The surface this nanobody covers is a patch of β-sheet, edged by a helix and a loop, on a cytosolic protein from Caldalkalibacillus thermarum. Every structure and effect described here is computed, and none comes from a binding experiment.

Target: MGWRDFLSNRVETSDTHPNENLKTRYYKTTQQQAMRFLKDLIEQDSRLRLLSYSEEHAEITAEYIKPKKAFMVISVIMVFPYRTAVDFTISTQTLWPTDWGFSRNQVQYFYRKLDGRFEFAGTGLGAQKG

Starting nanobody: QVQLQESGGGTVQPGGSLKLSCSAAPESFSSLSNMGWFRQAPGQEREFVAGIYRYLGGGYYADSVKGRFTISRDNAMNAVYLQMNSVKAEDTAVYYCAAGRGRYLGYGPSDYDYWGQGTQVTVSS

Folding the sequences together gives this model.
Amino acid sequence: MGWRDFLSNRVETSDTHPNENLKTRYYKTTQQQAMRFLKDLIEQDSRLRLLSYSEEHAEITAEYIKPKKAFMVISVIMVFPYRTAVDFTISTQTLWPTDWGFSRNQVQYFYRKLDGRFEFAGTGLGAQKG
Amino acid sequence: QVQLQESGGGTVQPGGSLKLSCSAAPESFSSLSNMGWFRQAPGQEREFVAGIYRYLGGGYYADSVKGRFTISRDNAMNAVYLQMNSVKAEDTAVYYCAAGRGRYLGYGPSDYDYWGQGTQVTVSS
Repeated sequence: MGWRDFLSNRVETSDTHPNENLKTRYYKTTQQQAMRFLKDLIEQDSRLRLLSYSEEHAEITAEYIKPKKAFMVISVIMVFPYRTAVDFTISTQTLWPTDWGFSRNQVQYFYRKLDGRFEFAGTGLGAQKG
Repeated sequence: QVQLQESGGGTVQPGGSLKLSCSAAPESFSSLSNMGWFRQAPGQEREFVAGIYRYLGGGYYADSVKGRFTISRDNAMNAVYLQMNSVKAEDTAVYYCAAGRGRYLGYGPSDYDYWGQGTQVTVSS
């Protein structure tokens, strides 16, 4: 782990992520419905502050105030009618070499909330049949 | 593909002000997530100065320039600016404009994909 890794404690989901729990998750819903749900979750969470909400760019940004400073970007893209991909990038803003799984645990937290609200359609679908 | 061009460098007295500009072509800044300014003094590594993430109302700054420098963006002019106030001798450096597509705040050079050629700022009496 180099000195740049020391300053970067970032988790990004993707269709090809080697950790199944960090693969992009897809839901049978619209972009707007998923974005509104996520916005409401963020606004109701005292750990979080919503920074931006852009339907045009299919993006939500927020910051964690506690337990540690972090920046979160959520990408919400409907790839087919009623098939919406949700991706997370969470970056802890600390000099420590690790966030002890904080970023990964927060991704898993949000995916559990989405799974409870919307019908799950699969993971990593953008890489399949490629 | 994005080409960045800085302008506005020069000599300024301690305590003075200078405004740097950065333009992008042919792609507009609206398709990029992060823009920033870095600087490099002789014998030093390139260091972060200021950044701006799309759709946020303000910039983020290195501690050494916070309160003195302001980054701003003009989407109509497709430009990013660095307003440098209350400059100090330690602000003497080549200043680089950078842009990236990562969905995160860009504090390090590896967080940016595109770089300008640099513009010299010299703070001297």

Numbering is sequential along each chain, not by an antibody scheme. Mutations are always in the binder, and target residues are marked as such. Each mutant is built from and compared with the working design, the best so far.

## Y53N and Y55L

In CDR2, Y53 hydrogen-bonds to target E59 and rests against target E59, T61, F71 and V73. Y55 hydrogen-bonds to target H57. What happens without these two rings?

Result: The modelled interaction gets much weaker, with no reliable binding pose. Smaller side chains probably cannot cover the same surface.

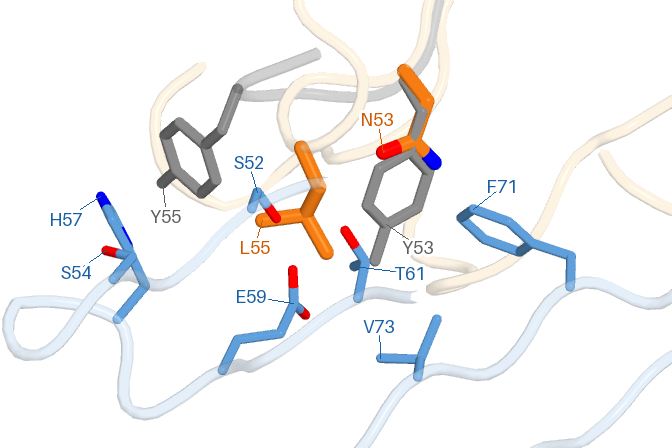
Y53N and Y55L on the earlier pose (old side chains gray, new orange), near target H57, E59 and F71 (blue). Each close-up shows one of several predicted models, with close polar atoms joined by dashes; the text goes by what most predictions agree on, which may be fewer bonds.

## R54K and L105V

R54 in CDR2 forms a salt bridge with target E59, and L105 in CDR3 touches target F71. How do two conservative mutations fare?

Result: They are predicted to weaken binding. Both contacts survive and binder Y60 reaches target F71, but Y55 loses its hydrogen bond to target H57, which may contribute.

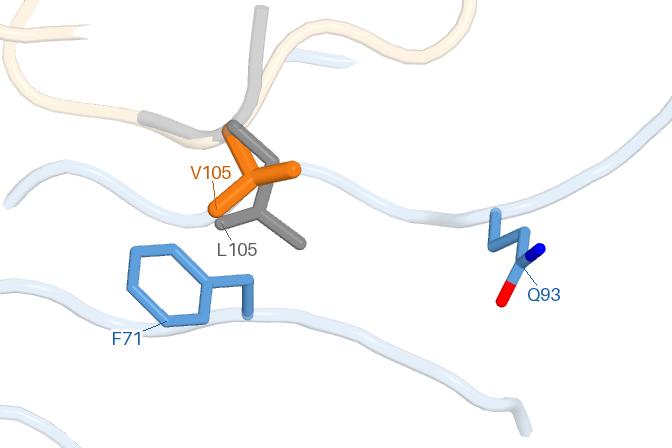
L105V near target F71 and Q93.

## R54Y and R103Y

Both arginines pair with target E59, and R103 in CDR3 also touches target V73 and hydrogen-bonds to target S75. What do tyrosines do here?

Result: The calculation strongly disfavors them and cannot place the binder with confidence. Removing both positive partners of the glutamate is a plausible cause.

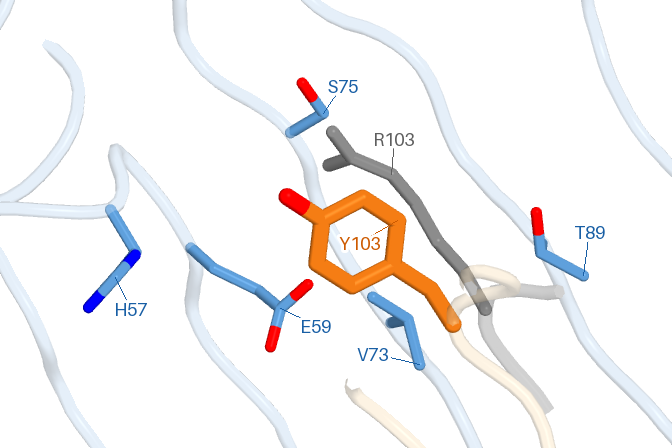
R103Y on the earlier pose, near target E59, V73 and S75.

## Y53W, Y104F, L105F and D111K

Y53 and L105 share target F71, Y104 lies against target R10 and T89, and D111 pairs with target R10. What follows from three aromatic substitutions and a charge reversal?

Result: Predicted binding is far weaker and the pose uncertain. Larger rings may crowd target F71, and lysine may repel target R10.

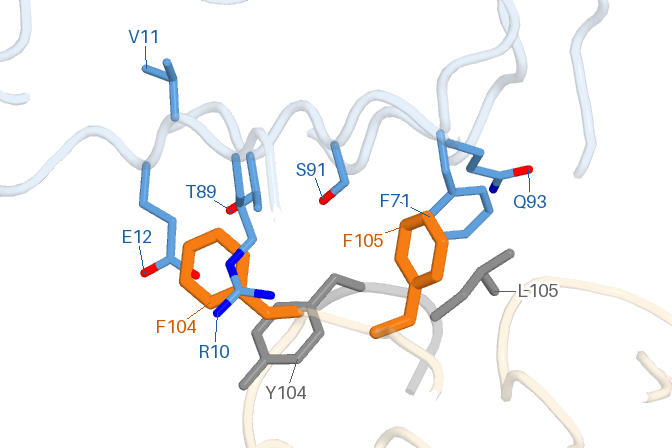
Y104F and L105F on the earlier pose, near target R10, F71 and T89.

## S30N and R103Y

S30 in CDR1 has no lasting contact, while R103 meets target E59, V73 and S75. How does this pair behave with R54 retained?

Result: The modelled interaction weakens, and no dependable pose emerges. Losing the arginine's contacts is the likelier cause, though S30N may contribute.

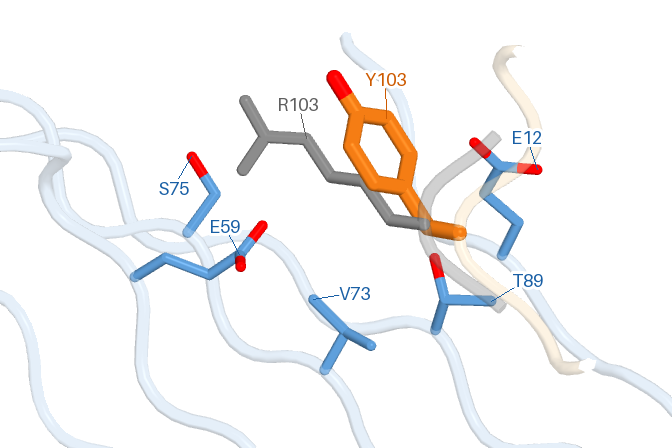
R103Y near target E59, V73 and S75.

## R54K and S110W

R54 pairs with target E59, whereas S110 in CDR3 has no regular partner. What do a shorter cation and an added ring bring?

Result: This mutant is disfavored. W110 reaches target R4, but K54 only grazes target E59, and Y55 again loses its hydrogen bond. That repeat suggests lysine supports this corner less well than arginine.

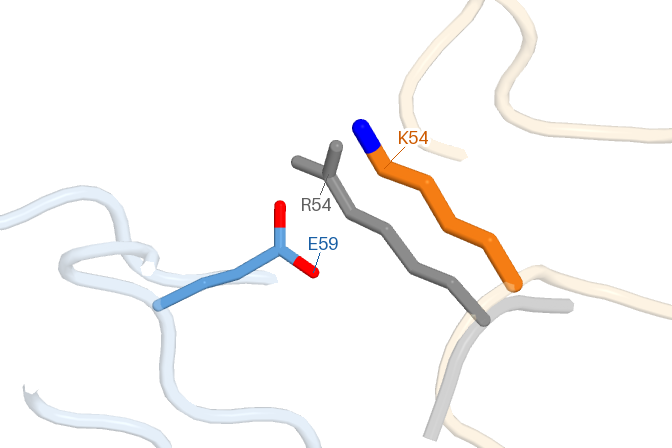
R54K near target E59.

## L32F, Y55G, G106A and G108R

Y55 leans on and hydrogen-bonds to target H57. L32 in CDR1 and the two CDR3 glycines make no stable contact. Which way does this combination go?

Result: The modelled interaction gets stronger, and this becomes the working design. G55 skims target L51 and S52, R54 gains contact with target H57, and R103 settles against target S75. R108 sits near target R10, normally an unfavorable pairing. Removing the tyrosine may let CDR2 fit better, but no single mutation can be credited.

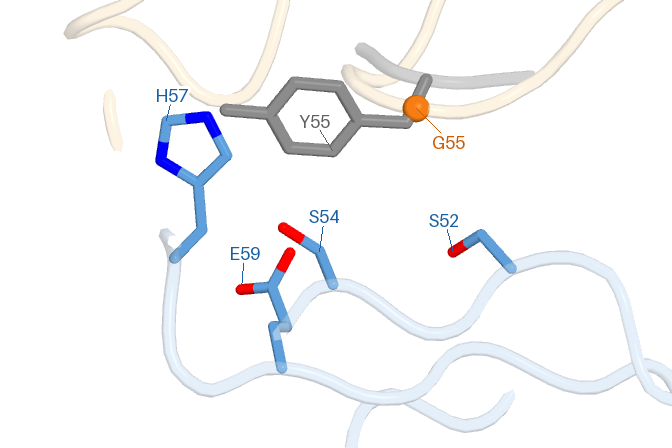
Y55G near target S52, H57 and E59.

## G100S and S110G

Neither CDR3 residue consistently touches the target. Does exchanging glycine and serine matter?

Result: The exchange is predicted to weaken binding greatly, leaving the pose unresolved. Contacts do not explain this; the loop's shape may change.

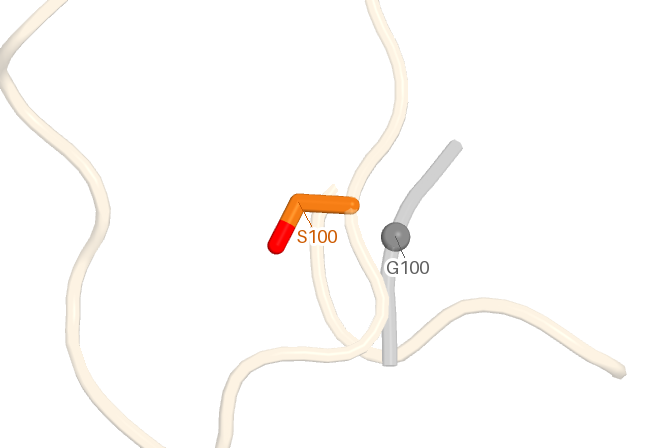
G100S, with no target residue close enough to draw.

## Y53D, R54G, L56E and Y107F

Y53 and R54 hold target E59, L56 in CDR2 covers target L51 and F71, and Y107 in CDR3 now just brushes target Q93. How is a more acidic CDR2 received?

Result: The mutant is heavily disfavored and has no trustworthy pose. The new carboxylates probably repel target E59 and suit its nonpolar neighbours poorly.

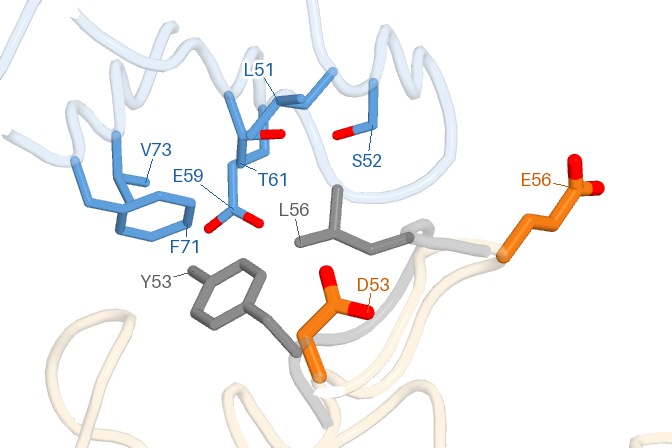
Y53D and L56E on the earlier pose, near target L51, E59 and F71.

## Y53D, R54K, L56V and D111G

The same CDR2 trio spans target L51, E59 and F71, while D111 now only grazes target R10. What if position 54 stays positive and 56 nonpolar?

Result: Modelled binding is again far weaker, with no clear placement. Y53D is a shared suspect, although it is never tested alone.

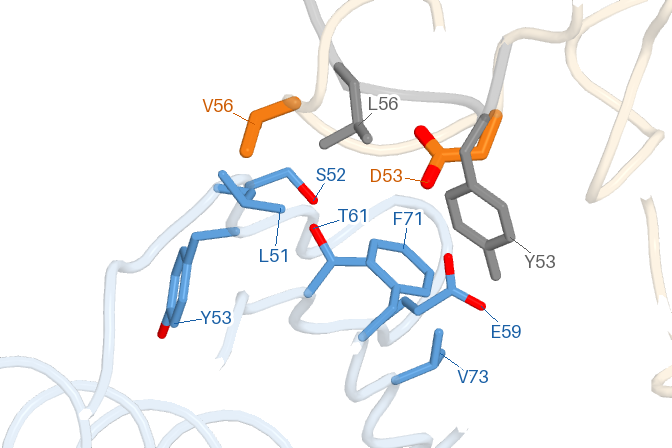
Y53D and L56V on the earlier pose, near target L51, E59 and F71.

## Y53R, R103K, Y107Q and D111E

Y53 bonds to target E59, and R103 rests on target V73 and S75. Y107 and D111 lightly touch target Q93 and R10, respectively. What comes of offering the glutamate another arginine?

Result: The calculation strongly disfavors this set, and the pose is doubtful. Charge may be no substitute for the tyrosine's broad packing.

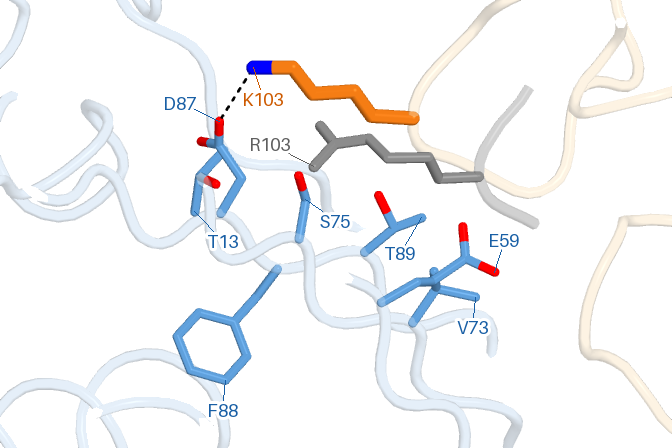
R103K near target E59, V73 and S75.

## L56Y, Y104K, Y107F and D111L

L56 contacts target L51 and F71, and Y104 lies along target R10, E12 and T89. Y107 and D111 make only glancing contacts. How does the target take these four?

Result: Predicted binding weakens sharply, without a settled pose. K104 may repel target R10, and Y56 may be too bulky.

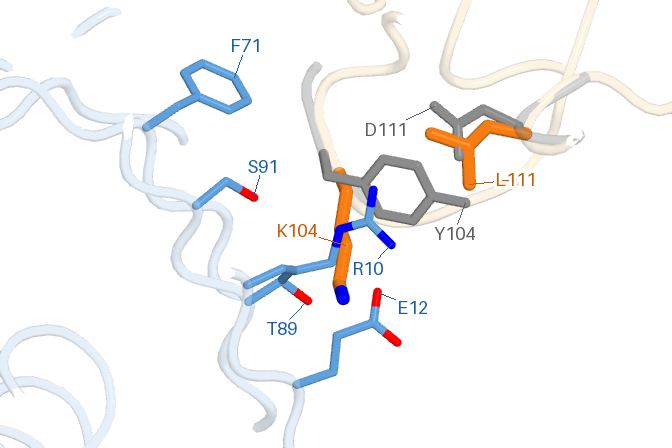
Y104K and D111L on the earlier pose, near target R10, E12 and T89.

## L56R and Y107S

L56 bridges target L51 and F71, and Y107 brushes target Q93. What do more polar side chains do?

Result: The modelled interaction gets weaker. R56 keeps only target F71, S107 has no stable contact, and Y53 loses target T61. The lost packing seems to outweigh a new backbone hydrogen bond between R103 and target T89.

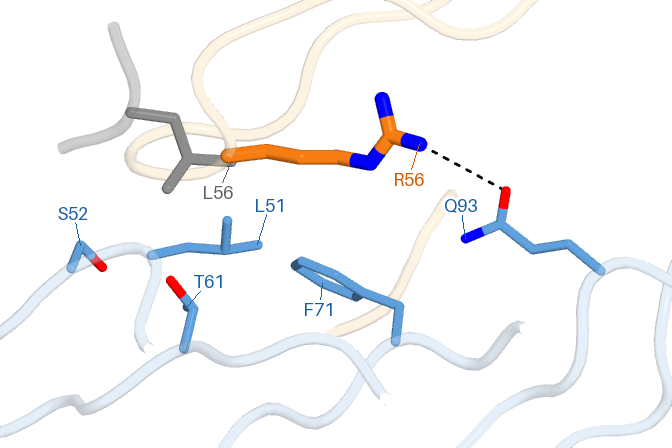
L56R near target L51, T61 and F71.

## L105P and Y107W

L105 sits on target F71, with Y107 at the edge of target Q93. What do a rigid proline and a larger ring change?

Result: The pair is disfavored. P105 touches target T61 and F71, and W107 spreads over target F71, Q93, T94 and L95. The binder shifts its pose, however, so these extra contacts may come at the expense of overall fit.

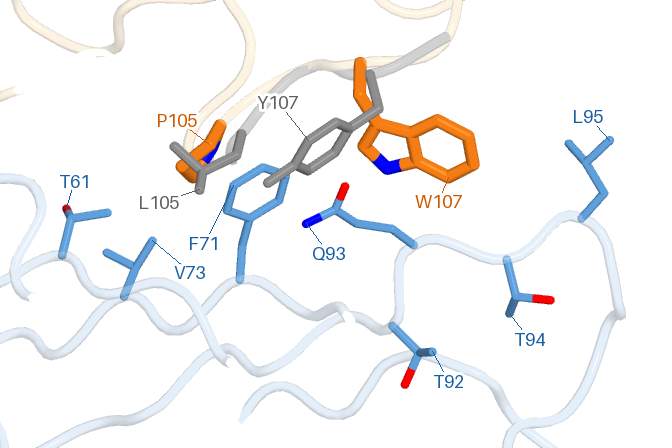
L105P and Y107W, with the old binder laid onto the new pose, near target T61, F71 and Q93.

## G57E and G58S

These CDR2 glycines have no steady partner on the target. What happens when they acquire side chains?

Result: The mutations are predicted to strengthen binding, and both join the working design. Neither gains a lasting contact, so contacts leave the gain unexplained. A less flexible loop is one possibility.

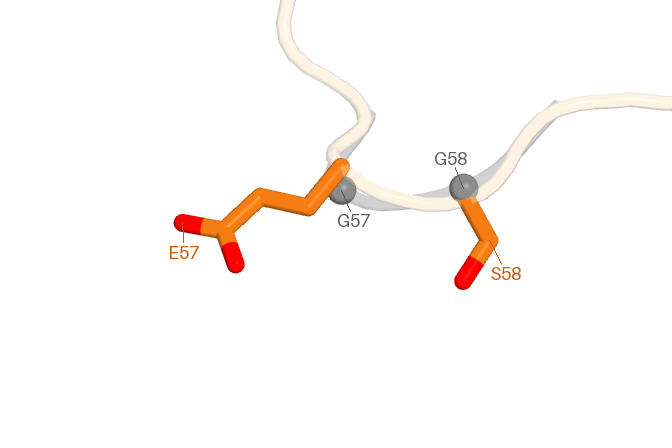
G57E and G58S, with no target residue close enough to draw.

## Y104Q, L105W, R108K and P109E

In CDR3, Y104 covers target R10 and T89, L105 meets target F71, R108 lies near target R10, and P109 has no partner. How does this rebuilt stretch fare?

Result: The modelled interaction becomes much weaker. W105 keeps target F71, but Q104 scarcely reaches the tyrosine's partners, and K108 and E109 make no stable contact. Lost tyrosine packing is a likely contributor.

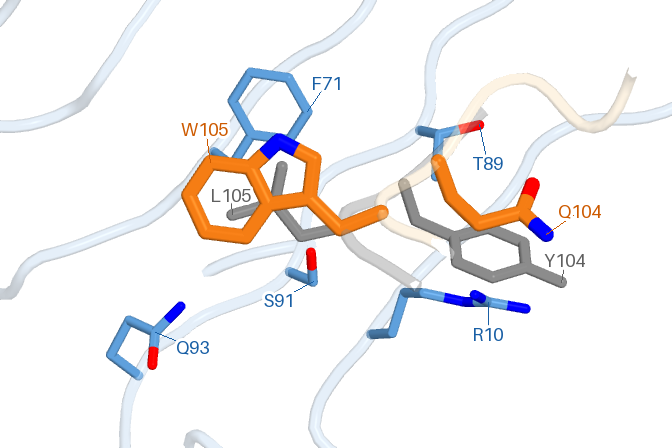
Y104Q and L105W near target R10, F71 and T89.

## S30N, G55Y, L56Q and R108L

S30 and G55 skim target H57 and S52, respectively. L56 covers target L51 and F71, and R108 neighbours target R10. What happens when tyrosine returns in this company?

Result: The mutant is strongly disfavored, and its placement is uncertain. Glutamine may suit the nonpolar patch poorly, or the restored ring may crowd CDR2.

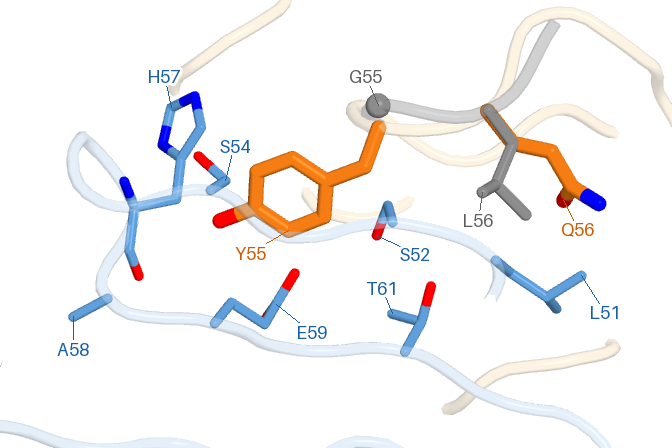
G55Y and L56Q on the earlier pose, near target L51, S52 and H57.

## What the target wants

The best design carries L32F, Y55G, G57E, G58S, G106A and G108R. The calculation favors it far above the start, with moderate confidence in its interface.

Final nanobody: QVQLQESGGGTVQPGGSLKLSCSAAPESFSSFSNMGWFRQAPGQEREFVAGIYRGLESGYYADSVKGRFTISRDNAMNAVYLQMNSVKAEDTAVYYCAAGRGRYLAYRPSDYDYWGQGTQVTVSS

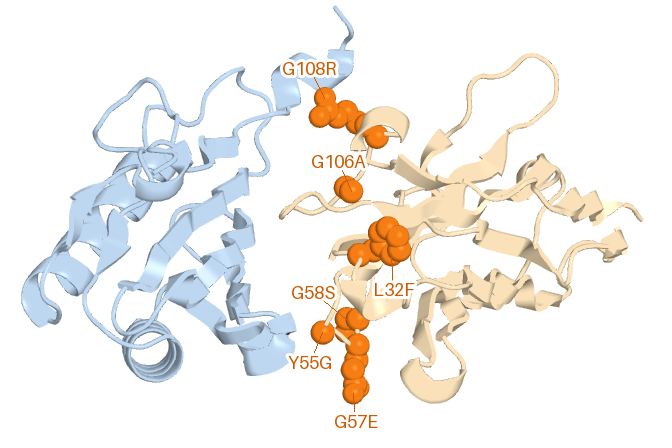
The final complex, with the target pale blue, the binder pale orange and the changed side chains as orange spheres.

The predictions favor tyrosine at binder position 53, bonding to target E59 while covering target T61, F71 and V73, and arginine at 54, engaging target E59 and H57. They also favor leucines at 56 and 105 around target F71, arginine at 103 against target V73, and tyrosine at 104 across target R10 and T89. Because every mutant combines mutations, these preferences are inferences.

Both predicted gains leave those six residues intact and alter loop positions around them. The calculation disfavors combinations that put acidic or polar residues on the nonpolar patch, replace either interface arginine at 54 or 103, or exchange G100 and S110. Extra contacts from a bulky side chain are no assurance of stronger predicted binding.